# Interface mutations in a minibinder against RegX3

The target was the sensory transduction protein RegX3.

Target sequence: MRIALIEPDLRHAELVSRLLFAAGHACQHFSASEPFLNSAKQLFFDLLLTEAWAGDRCAEDVIALAREVLPGLPVIVTMKAPRESELVAALHAGADDCLAKPVRGPEMLARVDALIRRAGFRRPRSRSREIFGDYAFDGGRSIVMFRGVAVPLTPKELRFALLLFSNMSRPVSRAQILETVWGRRDIRSRTLDTHASRIRAKLELRPEHGYALTPLYGYGYRLDPVSGTSGNDGNDEPPRTETIVETL

Starting minibinder sequence: GYQEVIDLLREKVPGEEWADEMIDVLERARAGEITINEAIDEADDIYPQVSDEDMEYYNTALLHLLEVRNQ

Predicted structure:
């Protein structure tokens, strides 16, 4: 199941992400609500875990906006030292459940699982979501449809590609990639670069096919749309040969 | 790893019975005296004893067991 986490506190976010991944979920972390809301237009999430202050707006506003793009999205609000009145207010604002921080790991996992299971019968998937140009992602079959060809991906490759495509033309840091794909940041950088090389090859992310997956030295990766045929017209910029990704 | 979690519990939660029980679970799991699933079951039995104040350290121990199971 894919869970969105809005948590400005990076230490708490890492713990929650690792717990969710260890329990068999995927987790995508956001430090504020706006990046989440933009991603939710293109990606499907099975549940939202949000801090009461979602970095840029209160959880009440996040719930309303999130459900406009993801109808019936289950939402759990996490709160520091909440009073009973704050818990009741969050539920009245549309939260399906609340958790006090520091979260109790077994309780959080049980409530996440219960809400996803309950909602799974009633949430339609949008047919236009997780489609990017010629690439249509099918997480249920672990494939990407590309120009009529089904390309099988591992779960990690799928999460990595979705992260890149949903952030088209914007850099994605190594920390964000590791957290989203592996649920933890203490994975060797060479493992990340090997996966980048695999998805570039499998999805043919090359300028002649309209895309460039570029390593950004010391930072991460960026996927850009490019004009494959225009690149031969003698444009003023020096031609680039190929994007190089280090292997293991 | 196991030792890092055991050291954390000894340092941050000294004298608590639940922490001593968790350390025993971690040590037996590391030694192969119980399976990882048995260790997680024992951790679930420990959970009701853990205060909110100490929950961070219980979560760290549980996380280690869950991550070992997934290897």

All structures and binding outcomes described here are computed predictions rather than measurements.

## 1. E17P and L62Y

In the starting binder, L62 in helix 4 lay against target P106, while E17 in helix 2 had no stable contact with RegX3. The E17P/L62Y mutant ranked far higher and became the current lead. Y62 reached target L19 and G105 as well as P106, whereas P17 stayed off the interface. Binder Y47 lost a side-chain hydrogen bond to target R104 but reached target E107, and binder D52 and M55 met target P102. The larger ring probably covered this surface more fully, although neither mutation was tested alone.

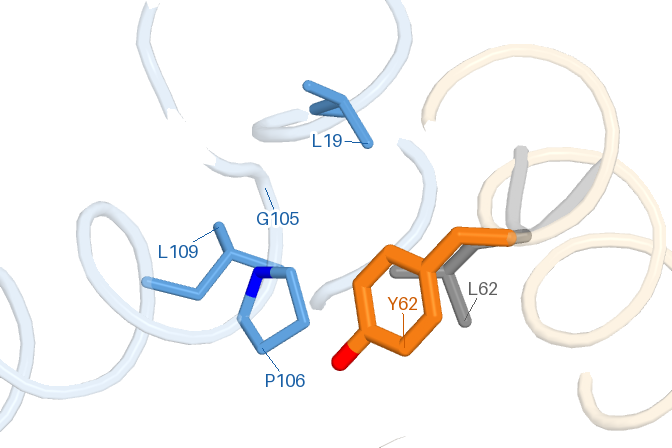
L62Y beside target L19, G105, P106 and L109, with the old side chain gray, the new one orange and target residues blue. Throughout, dashed lines are the polar contacts of just the one model drawn; a bond that most other predictions lack is treated as absent in the text.

## 2. Y2F, D52E and L63A

Y2F changed a noncontacting residue in helix 1. In helix 4, D52E lengthened an acid that touched target P102 and formed a salt bridge with R104, while L63A shortened a leucine resting on target R18 and L19. The combination was predicted to be neutral and was not retained. A63 kept the leucine's partners, but the salt bridge disappeared, as did backbone hydrogen bonds from binder Y47 and V50 to target R104. Binder Y62 also left target L19. New packing by binder N59 and E67 may have compensated.

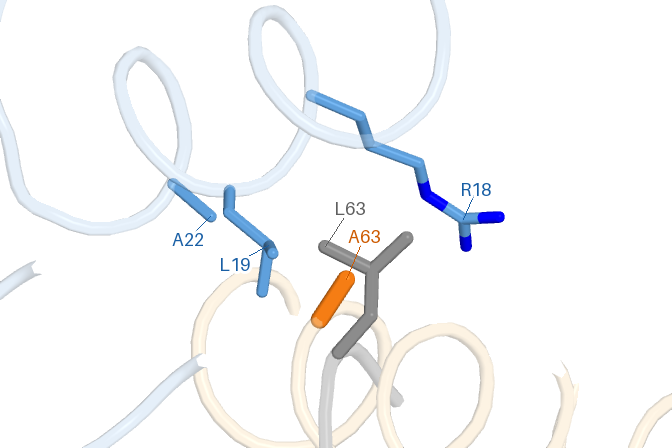
L63A with target R18, L19 and A22.

## 3. D44R and Y47F

In helix 3, D44R reversed a charge at the edge of target P106, and Y47F removed the hydroxyl from a ring contacting target R104, P106 and E107. This mutant scored below the current lead. F47 lacked the E107 contact and the backbone hydrogen bond to R104, and binder Y62 left target L19. Either the missing hydroxyl or an added positive charge near this arginine-rich site could have been responsible.

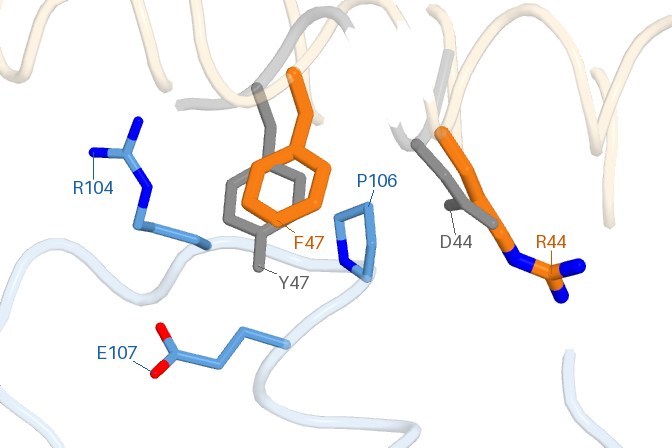
Y47F and D44R near target R104, P106 and E107.

## 4. N59G and L63W

Binder N59, in helix 4, touched target L15 and hydrogen-bonded to the target backbone at V103 and G105. N59G removed that side chain, while L63W enlarged the residue facing target R18 and L19. Predicted binding was much worse, and the binder could not be placed reliably. Lost hydrogen bonds, helix destabilization by glycine and crowding by tryptophan were all plausible causes.

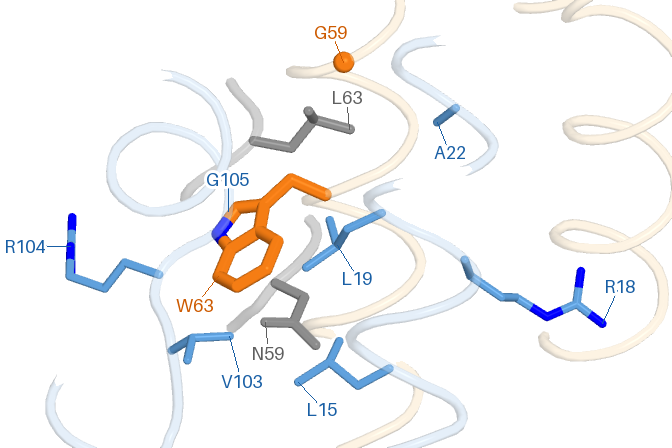
L63W and N59G with target L15, R18, L19, V103 and G105.

## 5. Y47H, V50I and Y62H

Y47H and Y62H replaced tyrosines that both contacted target P106, and V50I enlarged a loop residue whose backbone bonded to target R104. Together they were predicted to be strongly deleterious. No dependable model of the complex emerged, but the smaller, more polar histidines may have covered the proline poorly.

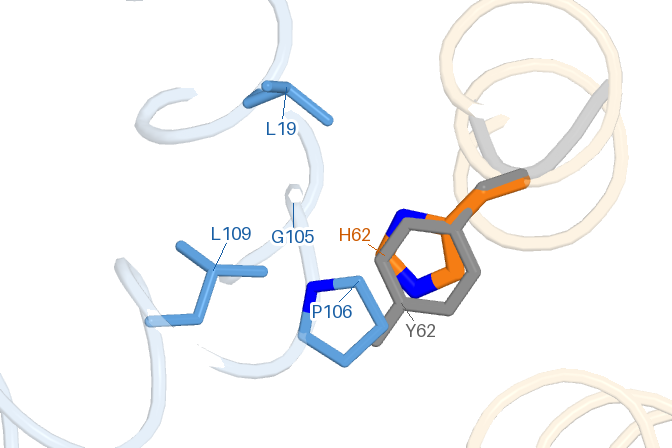
Y62H alongside target L19, G105, P106 and L109.

## 6. D44L, D52Y and N70H

D44L altered the acid grazing target P106, and D52Y the acid paired with target R104. N70H, late in helix 4, replaced a hydrogen-bond partner of the target A22 backbone. The mutant ranked lower. L44 rested on P106, H70 rested on A22, and Y52 contacted target K101 and P102, bonding to the K101 backbone. These gains apparently did not offset the loss of the A22 hydrogen bond together with the polar links from binder positions 47, 50 and 52 to R104.

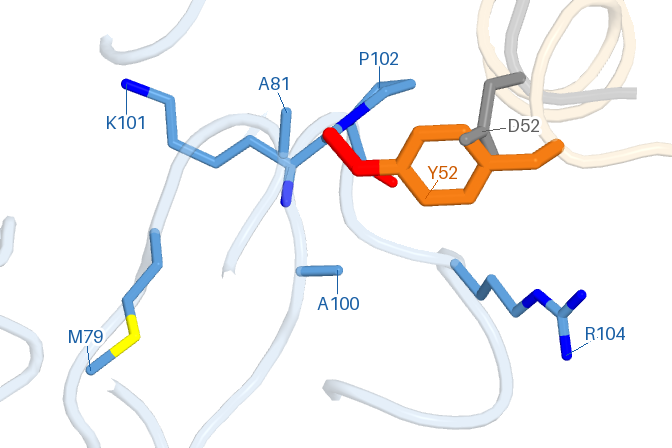
D52Y among target K101, P102 and R104.

## 7. Y62F and L63H

Y62F removed the hydroxyl from the ring over target L19, G105 and P106, while L63H replaced the leucine against target R18 and L19. The pair was predicted to weaken binding greatly. F62 exchanged target L19 for L109, H63 added a hydrogen bond to the R18 backbone, and binder E67 lost its salt bridge to R18. A polar ring may have been a poor substitute for leucine here, though its effect could not be separated from that of Y62F.

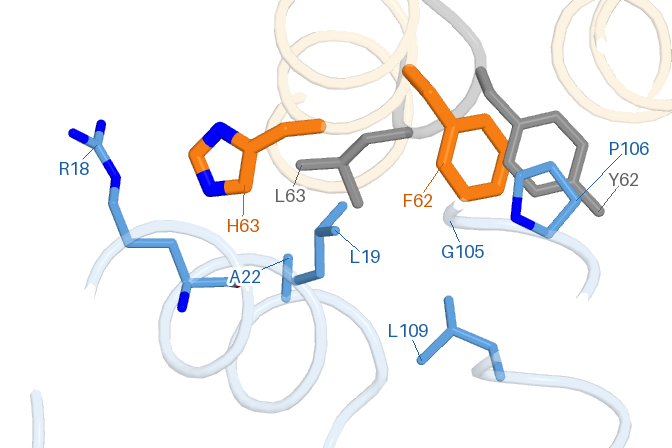
Y62F and L63H facing target R18, L19, P106 and L109.

## 8. D44E, D52N and T60I

D44E extended the acid that only brushed target P106, D52N neutralized the salt-bridge partner of target R104, and T60I changed a helix 4 residue without a stable target contact. This mutant scored above the current lead and replaced it, carrying all three mutations forward. E44 now lay against P106, and N52 hydrogen-bonded to R104 while still touching target P102. I60 remained off the interface. The longer reach of glutamate may have helped, as might greater helix stability.

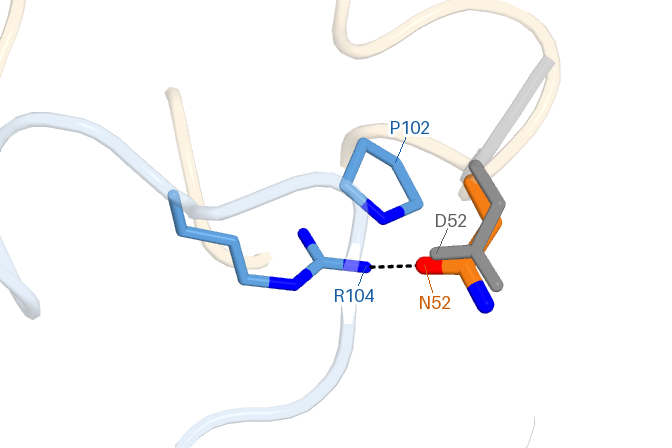
D52N next to target P102 and R104.

## 9. Y62F, L63F and L66T

Y62F and L63F changed neighbors that shared target L19, and L66T replaced the helix 4 leucine touching target A22. The result ranked far below the current lead, with no trustworthy binding orientation. Added bulk at position 63 and a polar, β-branched residue at 66 may have disrupted the nonpolar face of the helix.

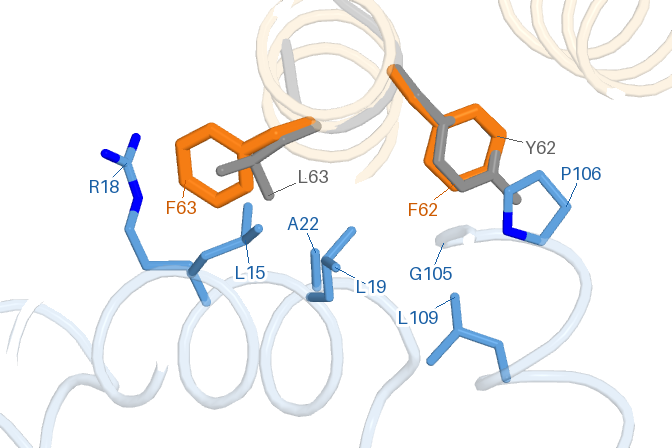
Y62F and L63F, superposed on the earlier design's pose, with target R18, L19, A22 and P106.

## 10. V50A, N52Q and L63Y

V50A and N52Q altered residues that hydrogen-bonded to target R104 through backbone and side chain, respectively. L63Y replaced the leucine on target R18 and L19. The mutant was predicted to bind worse. The R104 bonds survived, Q52 bonded to the target P102 backbone, and Y63 extended to target A22. However, binder E67 lost its salt bridge to R18, possibly because the ring disturbed that arginine.

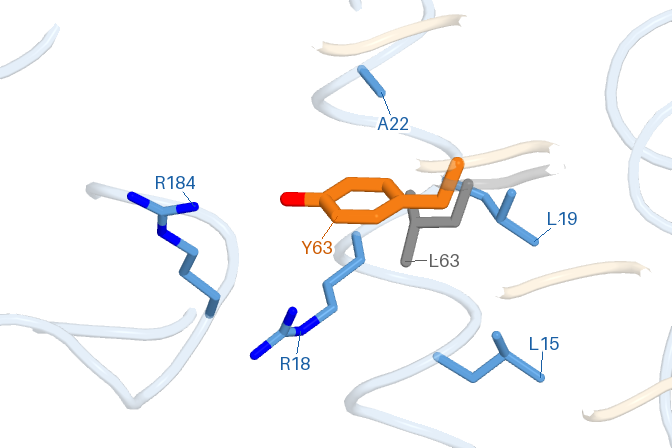
L63Y with target L15, R18, L19, A22 and R184.

## 11. N52Y and M55E

N52Y and M55E replaced helix 4 residues that each contacted target P102 and R104. The ranking fell sharply. Although E55 formed a salt bridge with R104, Y52 lay against target K101 and P102 without bonding to the arginine, and binder Y47 lost its backbone bond to it. The new ion pair may not have repaid the cost of partly burying a charge in place of methionine.

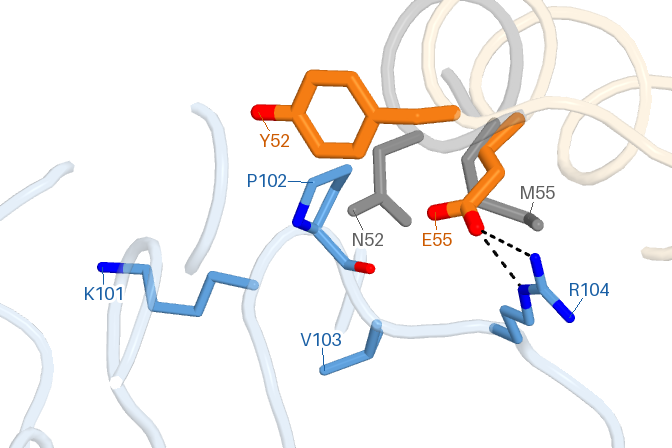
M55E and N52Y along target K101, P102, V103 and R104.

## 12. E67Q, R69F and N70F

Near the end of helix 4, E67Q neutralized the acid bridging target R18 and R184. R69F replaced a residue that skimmed target A22, and N70F one that bonded to its backbone. This mutant scored far below the current lead. Q67 made only marginal contacts, F69 had no stable partner, and F70 rested on target A22 and A23. Nonpolar packing probably could not replace the salt bridges and hydrogen bond.

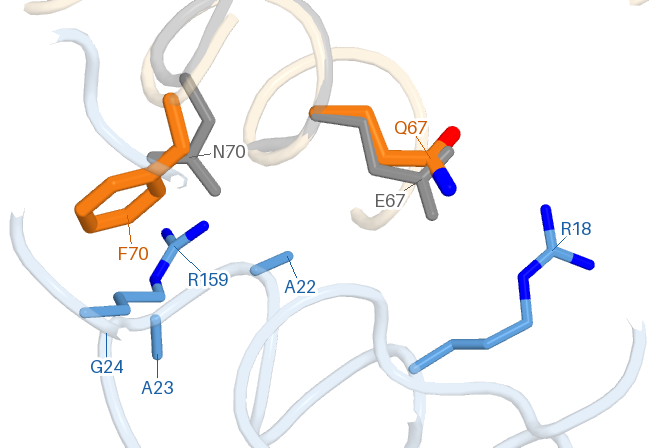
N70F and E67Q near target R18, A22 and A23, with the old binder superposed on the new pose.

## 13. E44A and L63F

E44A trimmed the side chain on target P106, and L63F enlarged the one on target R18 and L19. Much weaker binding was predicted. A44 still touched P106 and F63 gained target A22, but binder Y47 and V50 lost their backbone bonds to target R104, and binder Y62 left L19. The neutral second mutant shared those losses, so the contacts alone did not explain the decline.

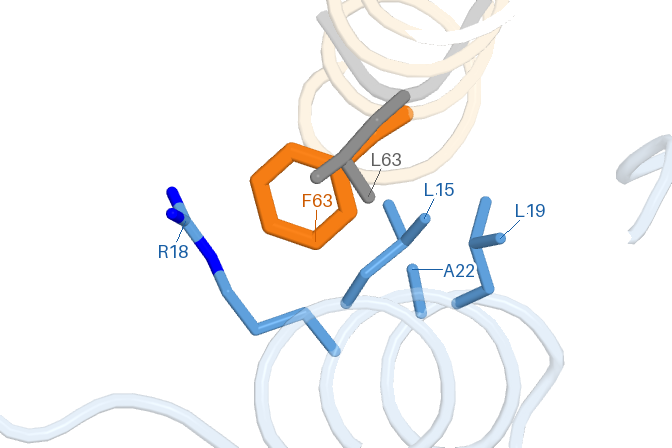
L63F beside target L15, R18, L19 and A22.

## 14. D24S and N52D

D24S changed a noncontacting residue in helix 2, while N52D restored the original acid where asparagine touched target P102 and bonded to R104. The mutant ranked about level with the current lead, which was kept. D52 regained its salt bridge, suggesting that a charged and a neutral partner served R104 similarly. The gain in the eighth mutant therefore more likely came from D44E or T60I.

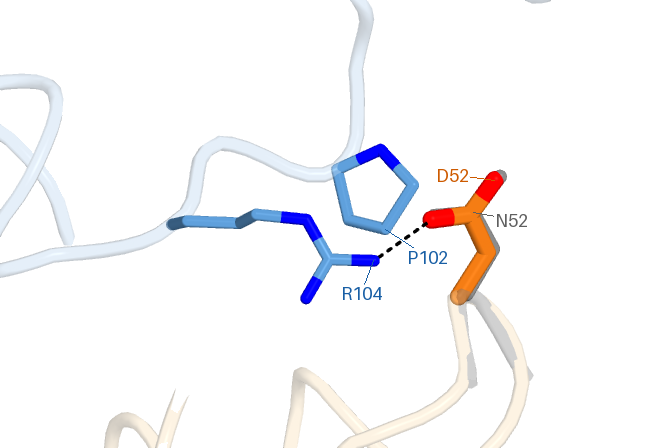
N52D with target P102 and R104.

## 15. E56A, Y62H and L63A

E56A removed the helix 4 acid paired with target R11, while Y62H and L63A shrank the residues sharing target L19. The set was predicted to be highly deleterious. The salt bridge vanished, H62 touched only target P106, and binder Y47 left target E107. Because A63 kept its partners and had appeared in a neutral mutant, E56A and Y62H were the likelier causes.

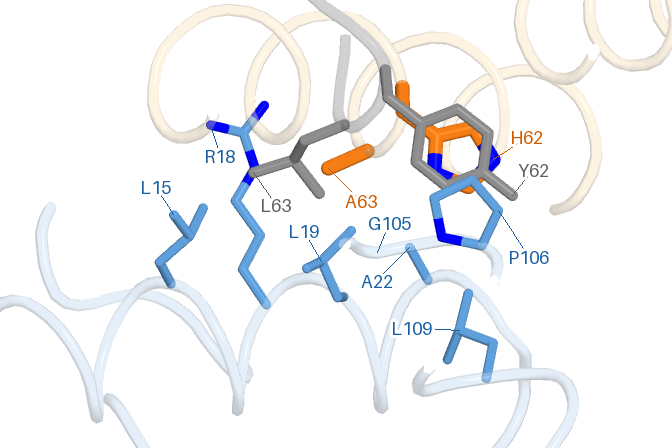
Y62H and L63A opposite target R18, L19, G105 and P106.

## 16. N52T, Y62F and N70D

N52T and N70D replaced amides that bonded to target R104 and the target A22 backbone, respectively, and Y62F altered the ring spanning target L19, G105 and P106. The mutant ranked lower than the current lead. F62 kept those partners and added target L109, but neither hydrogen bond remained. Threonine may have been too short, and aspartate lacks the amide needed to donate a bond to a backbone carbonyl.

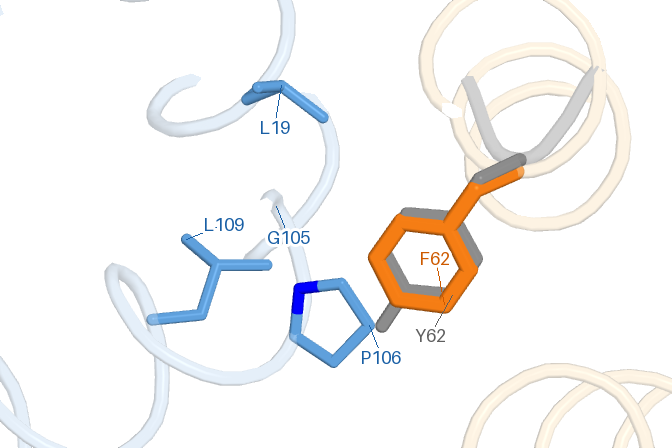
Y62F among target L19, G105, P106 and L109.

## 17. M55F, N59H and L63F

M55F, N59H and L63F placed rings on successive turns of helix 4. M55 had contacted target P102 and R104, N59 target L15, V103 and G105, and L63 target R18 and L19. The mutant was predicted to bind far worse, and its placement was uncertain. The combined bulk may have kept the helix from seating against the target.

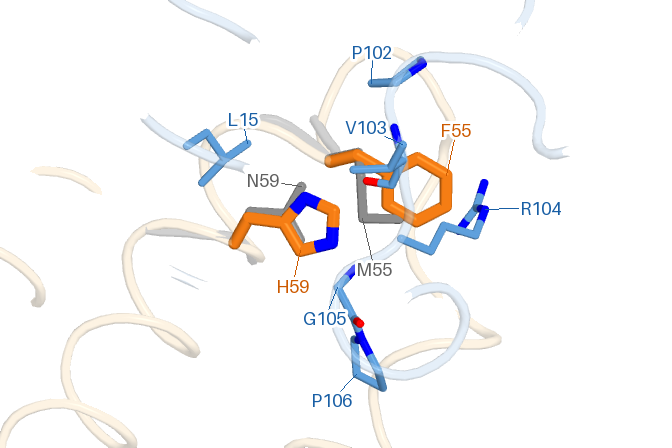
M55F and N59H, superposed on the earlier design's pose, with target L15, P102, V103, R104 and G105.

## The final design and the preferences of RegX3

The eighth mutant was the best design overall. It carried E17P, D44E, D52N, T60I and L62Y, ranked far above the starting binder and had a confidently modeled interface.

Final sequence: GYQEVIDLLREKVPGEPWADEMIDVLERARAGEITINEAIDEAEDIYPQVSNEDMEYYNIAYLHLLEVRNQ

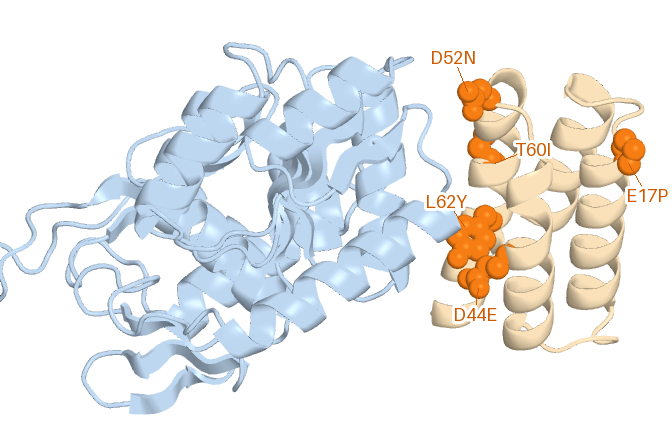
The final complex, with the target pale blue, the binder pale orange and side chains that differ from the start as orange spheres.

The predictions favored a binder whose helix 4 spanned both the target helix from R11 to A22 and the target segment from P102 to P106. At its center, the preferred residues were tyrosine at 62 to cover target L19, G105 and P106, asparagine at 59 to bond to the target backbone, and leucines at 63 and 66. Acids at 56 and 67 paired with target R11, R18 and R184, and asparagine at 70 bonded to the target A22 backbone.

Around target R104 and P106, the favored binder supplied packing from E44, Y47, M55 and Y58, backbone hydrogen bonds from positions 47 and 50, and either asparagine or aspartate at 52.

The predictions disfavored rings at binder position 63, tyrosine at 52, replacement of Y47, M55, N59, Y62 or N70, and loss of the acids at 56 and 67. Every mutant combined several mutations, so these preferences remain inferences. The most consistent were to keep tyrosine at 62 and an aliphatic side chain at 63.